Client: A phenylalanine flanked by glutamates on a strand marks this site on the ribonuclease E inhibitor RraB from Ruegeria.

The target sequence is: MKSETYTEPSEALIAENAIIFQRFEENGVDLRQKLSFEFTIEFPSKQDAEAFVDQARALMRSIEADHRLGKSDATLFCDEDEESVDVTYSVSAKAEVRLISMIEQTLGNLAADHGGSECFWEFPDPANAELSVNSVEELKR

My starting nanobody is: QVQLQESGGGLVQPGGSLRLSCAASGTESPLYAAGWYRQAPGKERELVASIKGRRRINYAESVEGRFTISRDNVKNTLYLQMNSLKPEDTAMYYCRDMRYLSWGQGTQVTVSS

Here is the predicted structure of the unmutated complex.
Amino acid sequence: MKSETYTEPSEALIAENAIIFQRFEENGVDLRQKLSFEFTIEFPSKQDAEAFVDQARALMRSIEADHRLGKSDATLFCDEDEESVDVTYSVSAKAEVRLISMIEQTLGNLAADHGGSECFWEFPDPANAELSVNSVEELKR
Amino acid sequence: QVQLQESGGGLVQPGGSLRLSCAASGTESPLYAAGWYRQAPGKERELVASIKGRRRINYAESVEGRFTISRDNVKNTLYLQMNSLKPEDTAMYYCRDMRYLSWGQGTQVTVSS
């Protein structure tokens, strides 16, 4: 019932994301083309993460249709001995501040209903690569 | 603009401890995804520790169990507690805000044998 449709993002969120996009330009990222954005939320259990994804897919399909995006994809990750699960939505979209903020707001609102963390997003920059060797990076690109 | 200022580096004997700090300014919620990197002379910069969101913490294998990353959201400050320091830990240590793609200027850690 909750979050059946997405809503306008707050002005504070839009302003914060606008600053981040300006930093992307200053660092040479070409904002005129589609970028791959990763929206991540942490859940205390796989059950919570799966319940979130079950509802998030409908919302993301609606956003995809309204904004002519390609199909987004959700990946669940859990370290071997931990119960907590990360959900990452990969979205290919133009770097439009309002659009990215709306996705962040929508996923964040739904995540709160399922015990999830705040939603954060990033554009994966190779300079941010972790030292743990991620041999599977960029497999889906 | 997000600005990052590291402090806490210095000269220390092997087995000693240091606590690095990285104060962030220029936005309301910096360091949401952040980490410490280090670069020794002649080597590539490498990730030492990162914190993303509320609880996603990662460490390089070489420092696991000895280093602890933490963040104070009220002070907008990222910390790296470094214990059991080894000569191999000698490097310039950099703070990075991974959402704003910002680097600090670095703070030198020297562990003399």

Consultant: That is target Phe120, numbering each chain sequentially, with no antibody scheme. Every structure and change in binding here is a prediction, and none is a measurement.

Client: What happens with p.Arg55Ile in CDR2 and p.Arg96Tyr in CDR3?

Consultant: Predicted binding is greatly improved, and this candidate becomes the parent sequence. Binder Arg55 forms a salt bridge with target Glu42; in a shifted pose, isoleucine lies against target Phe77, Val85 and Val136, a nonpolar patch that plausibly suits it. Position 96 gives up a salt bridge to target Asp125 and only grazes target Asn128.

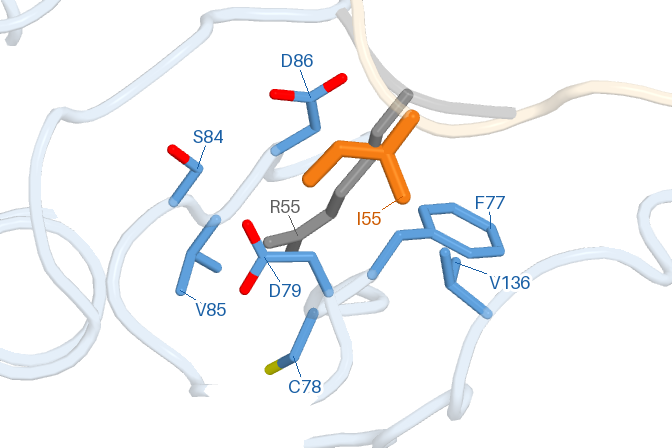
The p.Arg55Ile site near target Phe77, Val85 and Val136, with the old binder laid onto the new pose, the old side chain gray, the new orange and the target blue. Throughout, dashed lines are the polar contacts of just the one model drawn; a bond that most other predictions lack is treated as absent in the text.

Client: And p.Arg54Tyr with p.Ile55Arg, both in CDR2?

Consultant: Computed binding goes down. The pose shifts, and tyrosine lacks the salt bridges of binder Arg54 to target Glu42 and Asp86. Arginine at 55 pairs with target Glu42 and Glu82 but leaves Val85 and Val136. Either loss could be responsible.

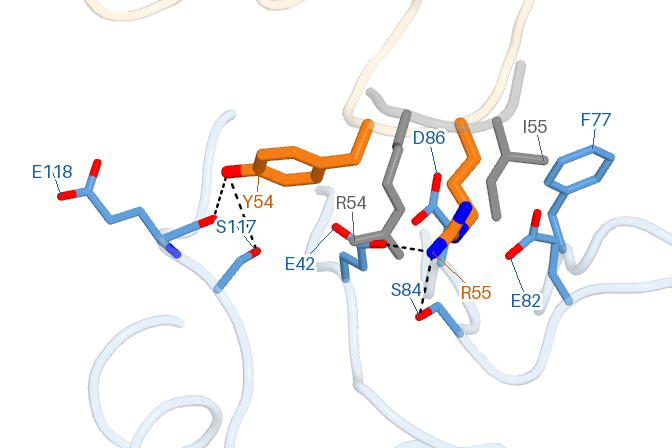
Mutations p.Arg54Tyr and p.Ile55Arg near target Glu42, Phe77 and Glu82.

Client: What about p.Lys52Met in the same loop?

Consultant: It is expected to hurt. Methionine still touches target Glu122 and adds Leu131, but cannot form lysine's salt bridge to Glu122. Positive charge probably matters here.

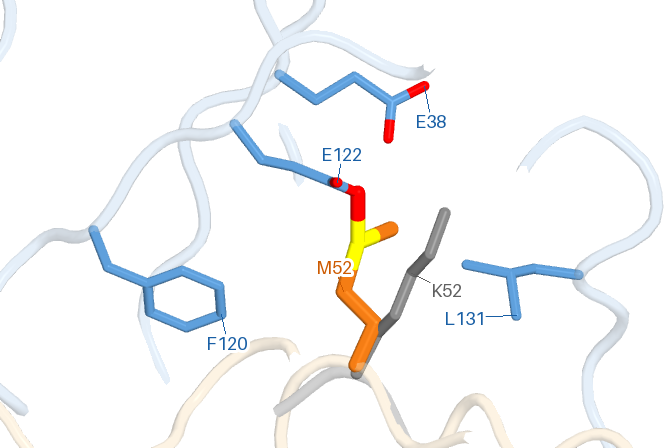
Mutation p.Lys52Met beside target Glu122 and Leu131.

Client: How does p.Arg54Trp fare?

Consultant: It is computed to be favorable and joins the parent sequence. Arginine's salt bridges go, but the indole spreads over target Thr40, Ile41, Glu42, Asp86, Ser117 and Phe120, and the backbone hydrogen bond to Asp86 remains. Binder Tyr32 also gains a hydrogen bond to target Glu118. Broad packing across the strands seems to outweigh the lost charge pairs.

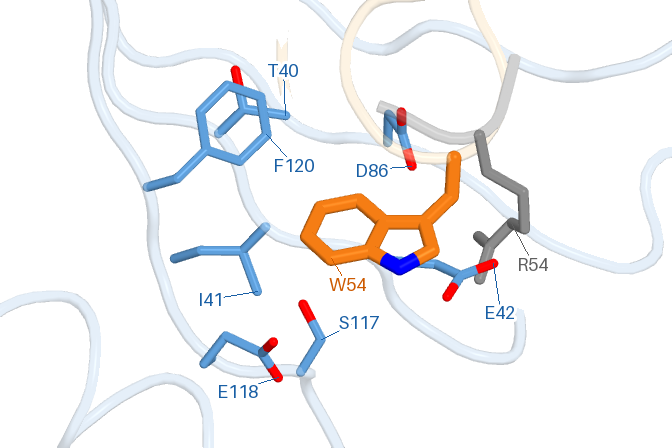
Mutation p.Arg54Trp with target Thr40, Glu42, Asp86 and Phe120.

Client: Suppose I combine p.Tyr32Phe in CDR1, p.Trp54Tyr in CDR2 and p.Arg99Leu in CDR3?

Consultant: Predicted binding is sharply reduced. No reliable pose emerges, so the new contacts are unknown. In the parent sequence all three residues touch target Phe120, while binder Tyr32 hydrogen-bonds to target Glu118 and binder Arg99 to the backbone of target Trp121. The blame cannot be divided.

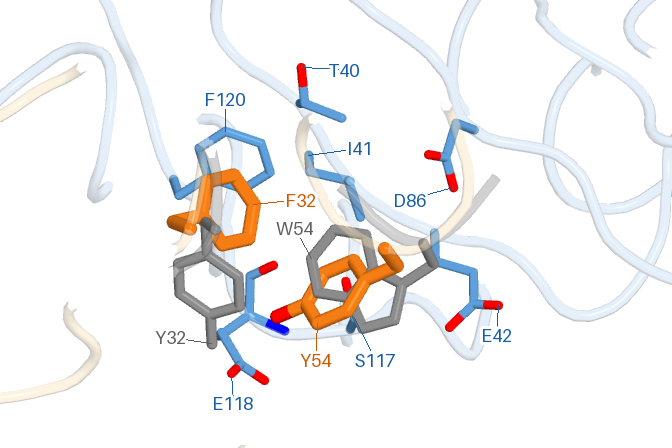
Mutations p.Trp54Tyr and p.Tyr32Phe laid onto the earlier pose, near target Glu42, Glu118 and Phe120.

Client: And p.Tyr32Phe alone?

Consultant: That is computed to be unfavorable. The ring still meets target Phe120, but without the hydroxyl it has no hydrogen bond to Glu118, which is the likely cost.

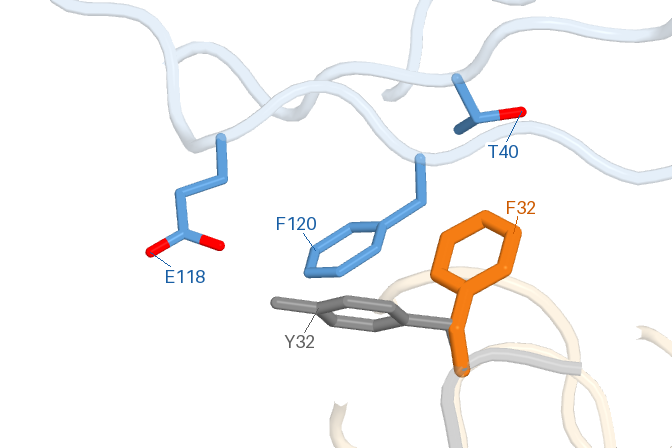
Mutation p.Tyr32Phe among target Thr40, Glu118 and Phe120.

Client: What if p.Tyr32Phe comes with p.Ser50Ile in CDR2?

Consultant: Computed binding goes down again. Binder Ser50 only brushes target Glu130, whereas isoleucine rests on Leu131. That extra nonpolar contact apparently cannot make up for the missing bond to target Glu118.

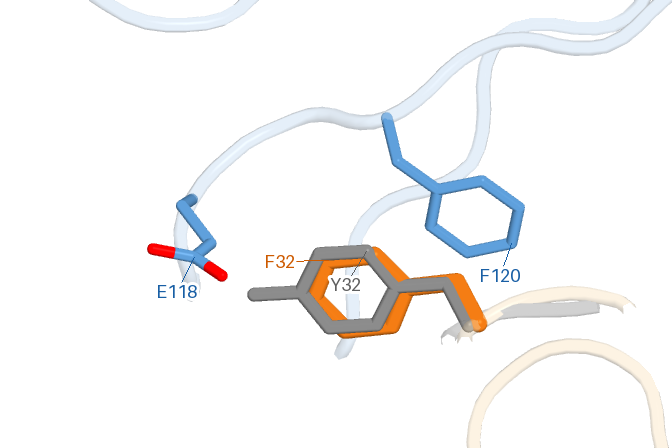
Mutation p.Tyr32Phe beside target Glu118 and Phe120.

Client: What does p.Ser29Arg do in CDR1?

Consultant: Predicted binding is essentially unchanged, so the parent sequence stays. Serine hardly reaches target Glu16, while arginine forms salt bridges with Glu16, Glu104 and Glu118. These contacts do not explain the flat result; perhaps the cost of stripping water from the charges cancels their attraction.

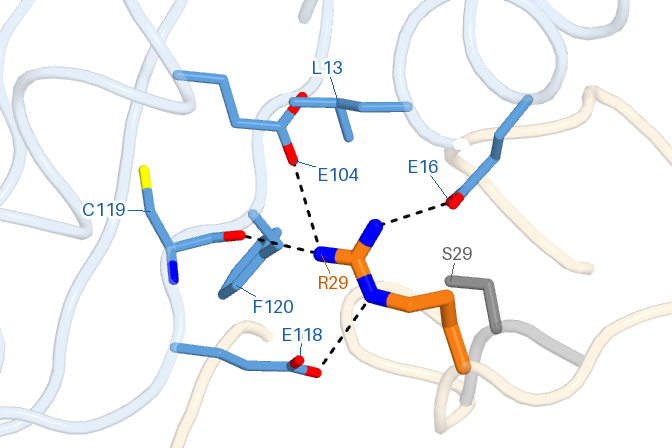
Mutation p.Ser29Arg with target Glu16, Glu104 and Glu118.

Client: How about p.Arg56Gln in CDR2 with p.Arg99Gly?

Consultant: The pair is expected to hurt badly, and it yields no trustworthy pose. Binder Arg56 normally pairs with target Glu38 and leans on Phe77. Glutamine removes that charge, and glycine removes the side chain lying on target Phe120 and may loosen CDR3. Either could contribute.

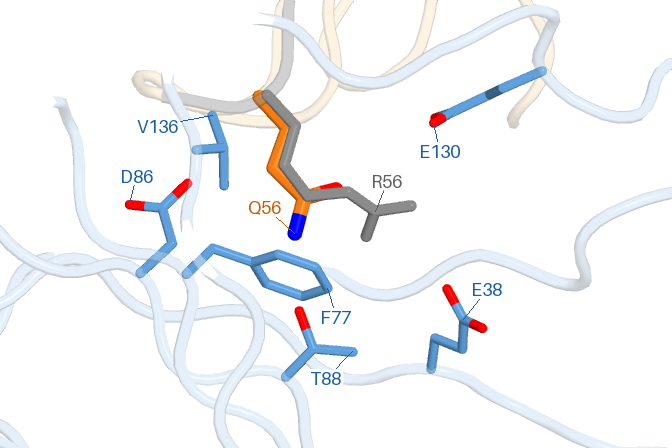
Mutation p.Arg56Gln laid onto the earlier pose, near target Glu38 and Phe77.

Client: And p.Pro30Lys in CDR1?

Consultant: Computed binding stays about level, and the mutation is not kept. Proline has no lasting contact, whereas lysine pairs with target Glu118. Once more, an added salt bridge from this loop brings no evident gain.

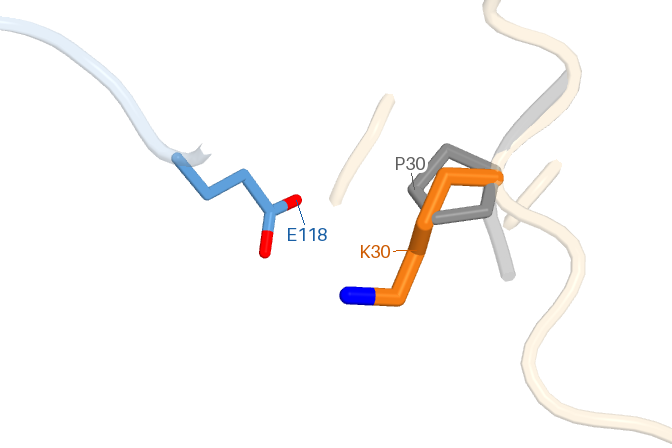
Mutation p.Pro30Lys beside target Glu118.

Client: What about the reversion p.Tyr96Arg?

Consultant: It is computed to be neutral, and tyrosine stays. Tyrosine only skims target Asn128, and arginine finds no steady partner. This suggests that binder Ile55 supplies most of the first candidate's gain.

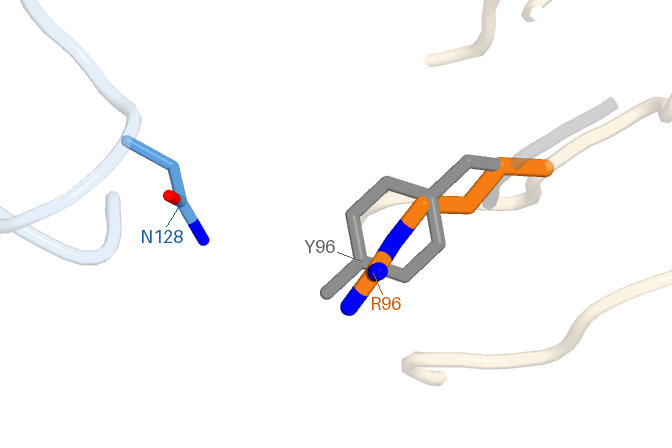
Mutation p.Tyr96Arg near target Asn128.

Client: Take p.Arg99Lys with p.Ser102Tyr, both in CDR3. What follows?

Consultant: Computed binding goes down steeply. The pose shifts, and lysine touches target Ile20 and Trp121 but loses arginine's contact with Phe120 and its bond to the Trp121 backbone. Tyrosine settles against target Arg23, which serine scarcely reaches. Charge alone may be insufficient at 99, though the bulk at 102 could also be responsible.

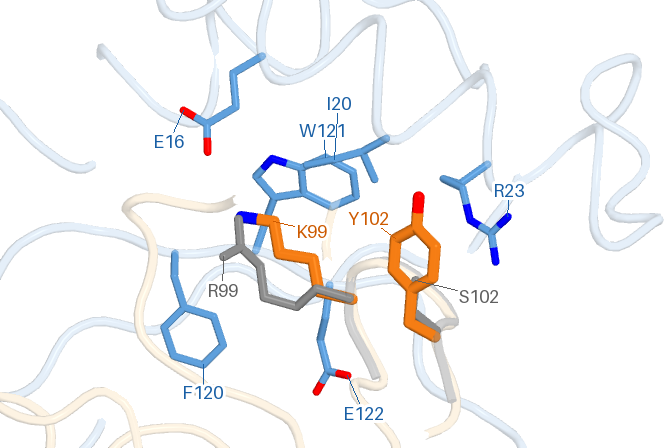
Mutations p.Arg99Lys and p.Ser102Tyr with target Ile20, Arg23 and Trp121.

Client: What is predicted for p.Ile57Tyr in CDR2?

Consultant: Predicted binding is about the same, so isoleucine remains. Both side chains make only glancing contact around target Asn134, which probably leaves the larger ring little to do.

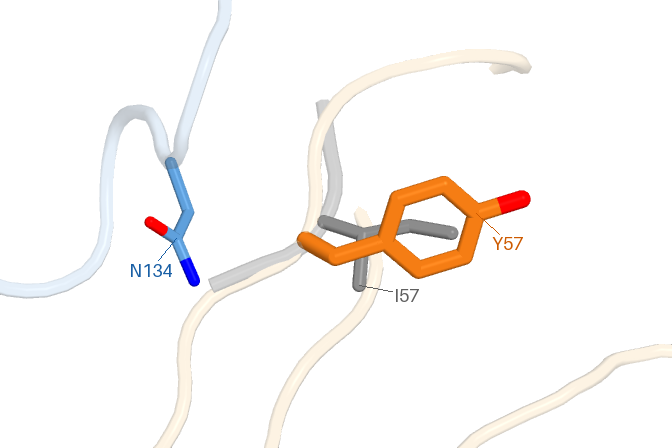
Mutation p.Ile57Tyr near target Asn134.

Client: And p.Tyr59Gln in CDR2 with p.Leu101Glu in CDR3?

Consultant: This candidate is computed to be unfavorable. Binder Leu101 sits against target Phe24 and Asn27 on a helix. Glutamate ends up in a different pose, paired with target Lys46 but near the like charge of Glu82. Position 59 loses only faint contacts, so I suspect the replacement of leucine by a charge.

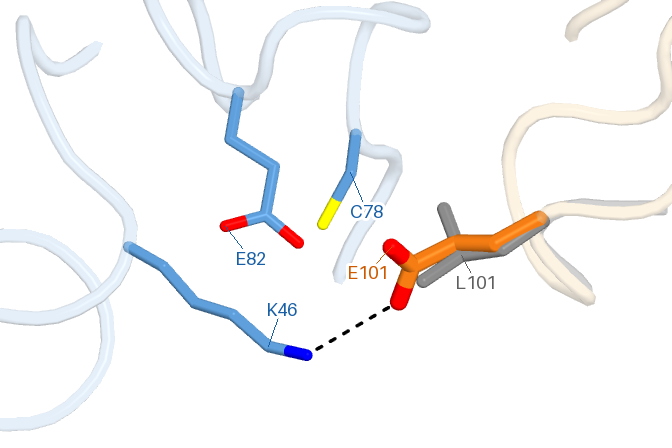
Mutation p.Leu101Glu near target Lys46 and Glu82, with the old binder laid onto the new pose.

Client: What about p.Leu101Thr by itself?

Consultant: Predicted binding is greatly reduced. The nanobody again adopts another pose, with threonine just grazing target Cys78. A small polar side chain seems unable to replace leucine against target Phe24, a contact that may set the binder's orientation.

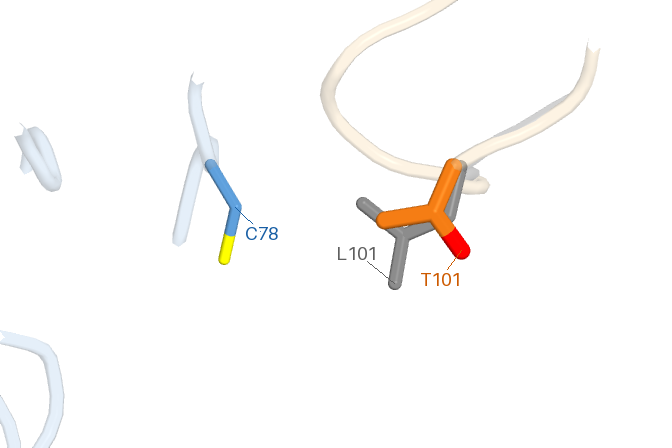
Mutation p.Leu101Thr near target Cys78, with the old binder laid onto the new pose.

Client: How do p.Ser29Arg and p.Ala33Ser in CDR1 fare with p.Lys52Arg?

Consultant: Computed binding goes up, and all three enter the parent sequence. Arginine at 29 pairs with target Glu16 and Glu104. Serine hydrogen-bonds to target Glu122, which alanine hardly touches. Arginine at 52 keeps the salt bridge to target Glu122, trades Glu130 for Glu38 and meets Pro124. Since p.Ser29Arg alone is neutral, the network around Glu122 is a plausible source, but no single mutation can be credited.

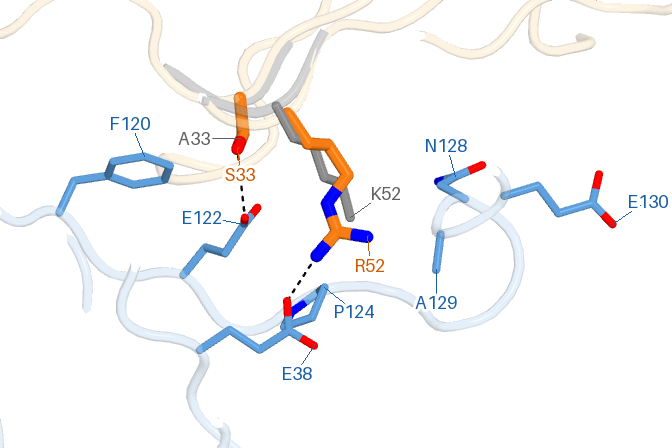
Mutations p.Lys52Arg and p.Ala33Ser with target Glu38, Glu122 and Pro124.

Client: What happens with p.Trp54Thr, p.Arg56Phe and p.Arg99Gln?

Consultant: Together they are expected to hurt greatly. Of tryptophan's broad footprint, threonine retains only target Glu42. Phenylalanine adds nonpolar contacts but loses the salt bridge to target Glu38, and binder Tyr32 lets go of target Glu118. Glutamine preserves arginine's contacts with target Phe120 and Trp121, without the charge. Lost packing and lost charge may both matter.

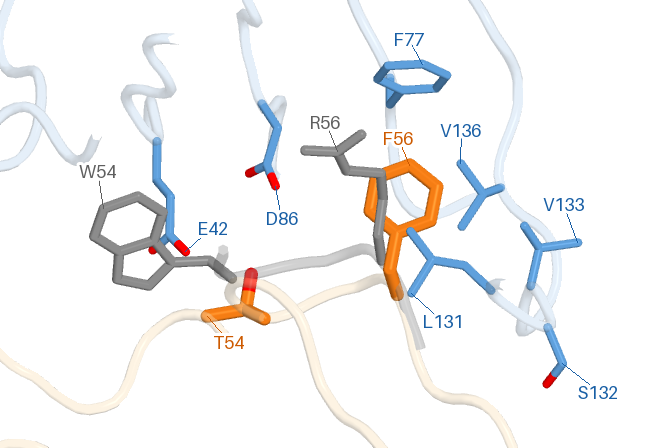
Mutations p.Trp54Thr and p.Arg56Phe with target Glu42, Phe77 and Val136.

Client: And p.Tyr32Arg with p.Tyr100Pro and p.Leu101Tyr, the latter two in CDR3?

Consultant: Predicted binding is little changed, so the parent sequence stands. Arginine replaces the hydrogen bond to target Glu118 with a salt bridge and still touches Phe120. Position 100 moves from target Ile20 to Arg23 and Phe24, while tyrosine at 101 keeps target Phe24 and reaches Phe123 and Asp125. The main roles appear preserved, though gains could be masking losses.

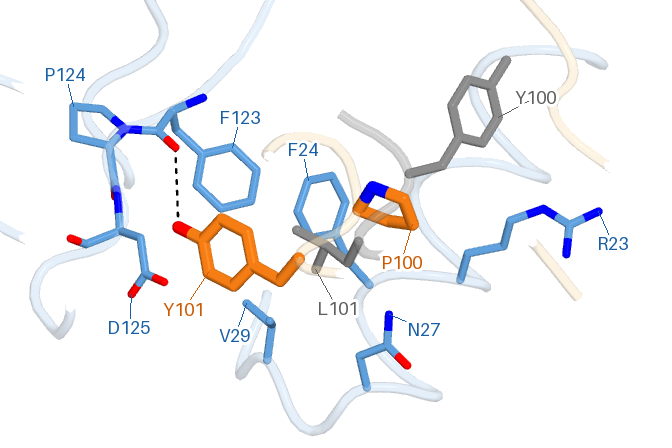
Mutations p.Leu101Tyr and p.Tyr100Pro with target Arg23, Phe24 and Phe123.

Client: Which candidate is best overall?

Consultant: The one carrying p.Ser29Arg, p.Ala33Ser, p.Lys52Arg, p.Arg54Trp, p.Arg55Ile and p.Arg96Tyr, whose predicted binding is greatly improved over the start.

Its sequence is: QVQLQESGGGLVQPGGSLRLSCAASGTERPLYSAGWYRQAPGKERELVASIRGWIRINYAESVEGRFTISRDNVKNTLYLQMNSLKPEDTAMYYCYDMRYLSWGQGTQVTVSS

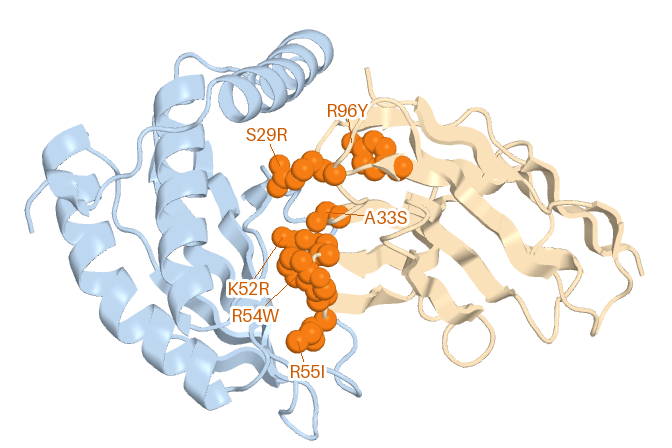
The whole final complex, with the target pale blue, the binder pale orange and side chains that differ from the start as orange spheres.

Client: So what does this target want from a binder?

Consultant: The predictions favor nonpolar packing in three places: tryptophan at 54 across the strands by target Phe120, isoleucine at 55 against target Phe77 and Val85, and leucine, or perhaps tyrosine, at 101 against target Phe24. Around these they favor a hydrogen-bond donor at 32 for target Glu118 and a positive residue at 52 for target Glu122, possibly aided by serine at 33. Arginines at 56 and 99 look worth keeping, although they change only alongside other mutations.

They disfavor a small polar or acidic residue at 101, phenylalanine at 32, an uncharged side chain at 52 and probably a smaller one at 54. Acidic as the site is, extra salt bridges from 29 or 30 alone leave computed binding unchanged, so positive charge appears to help only where it is well placed.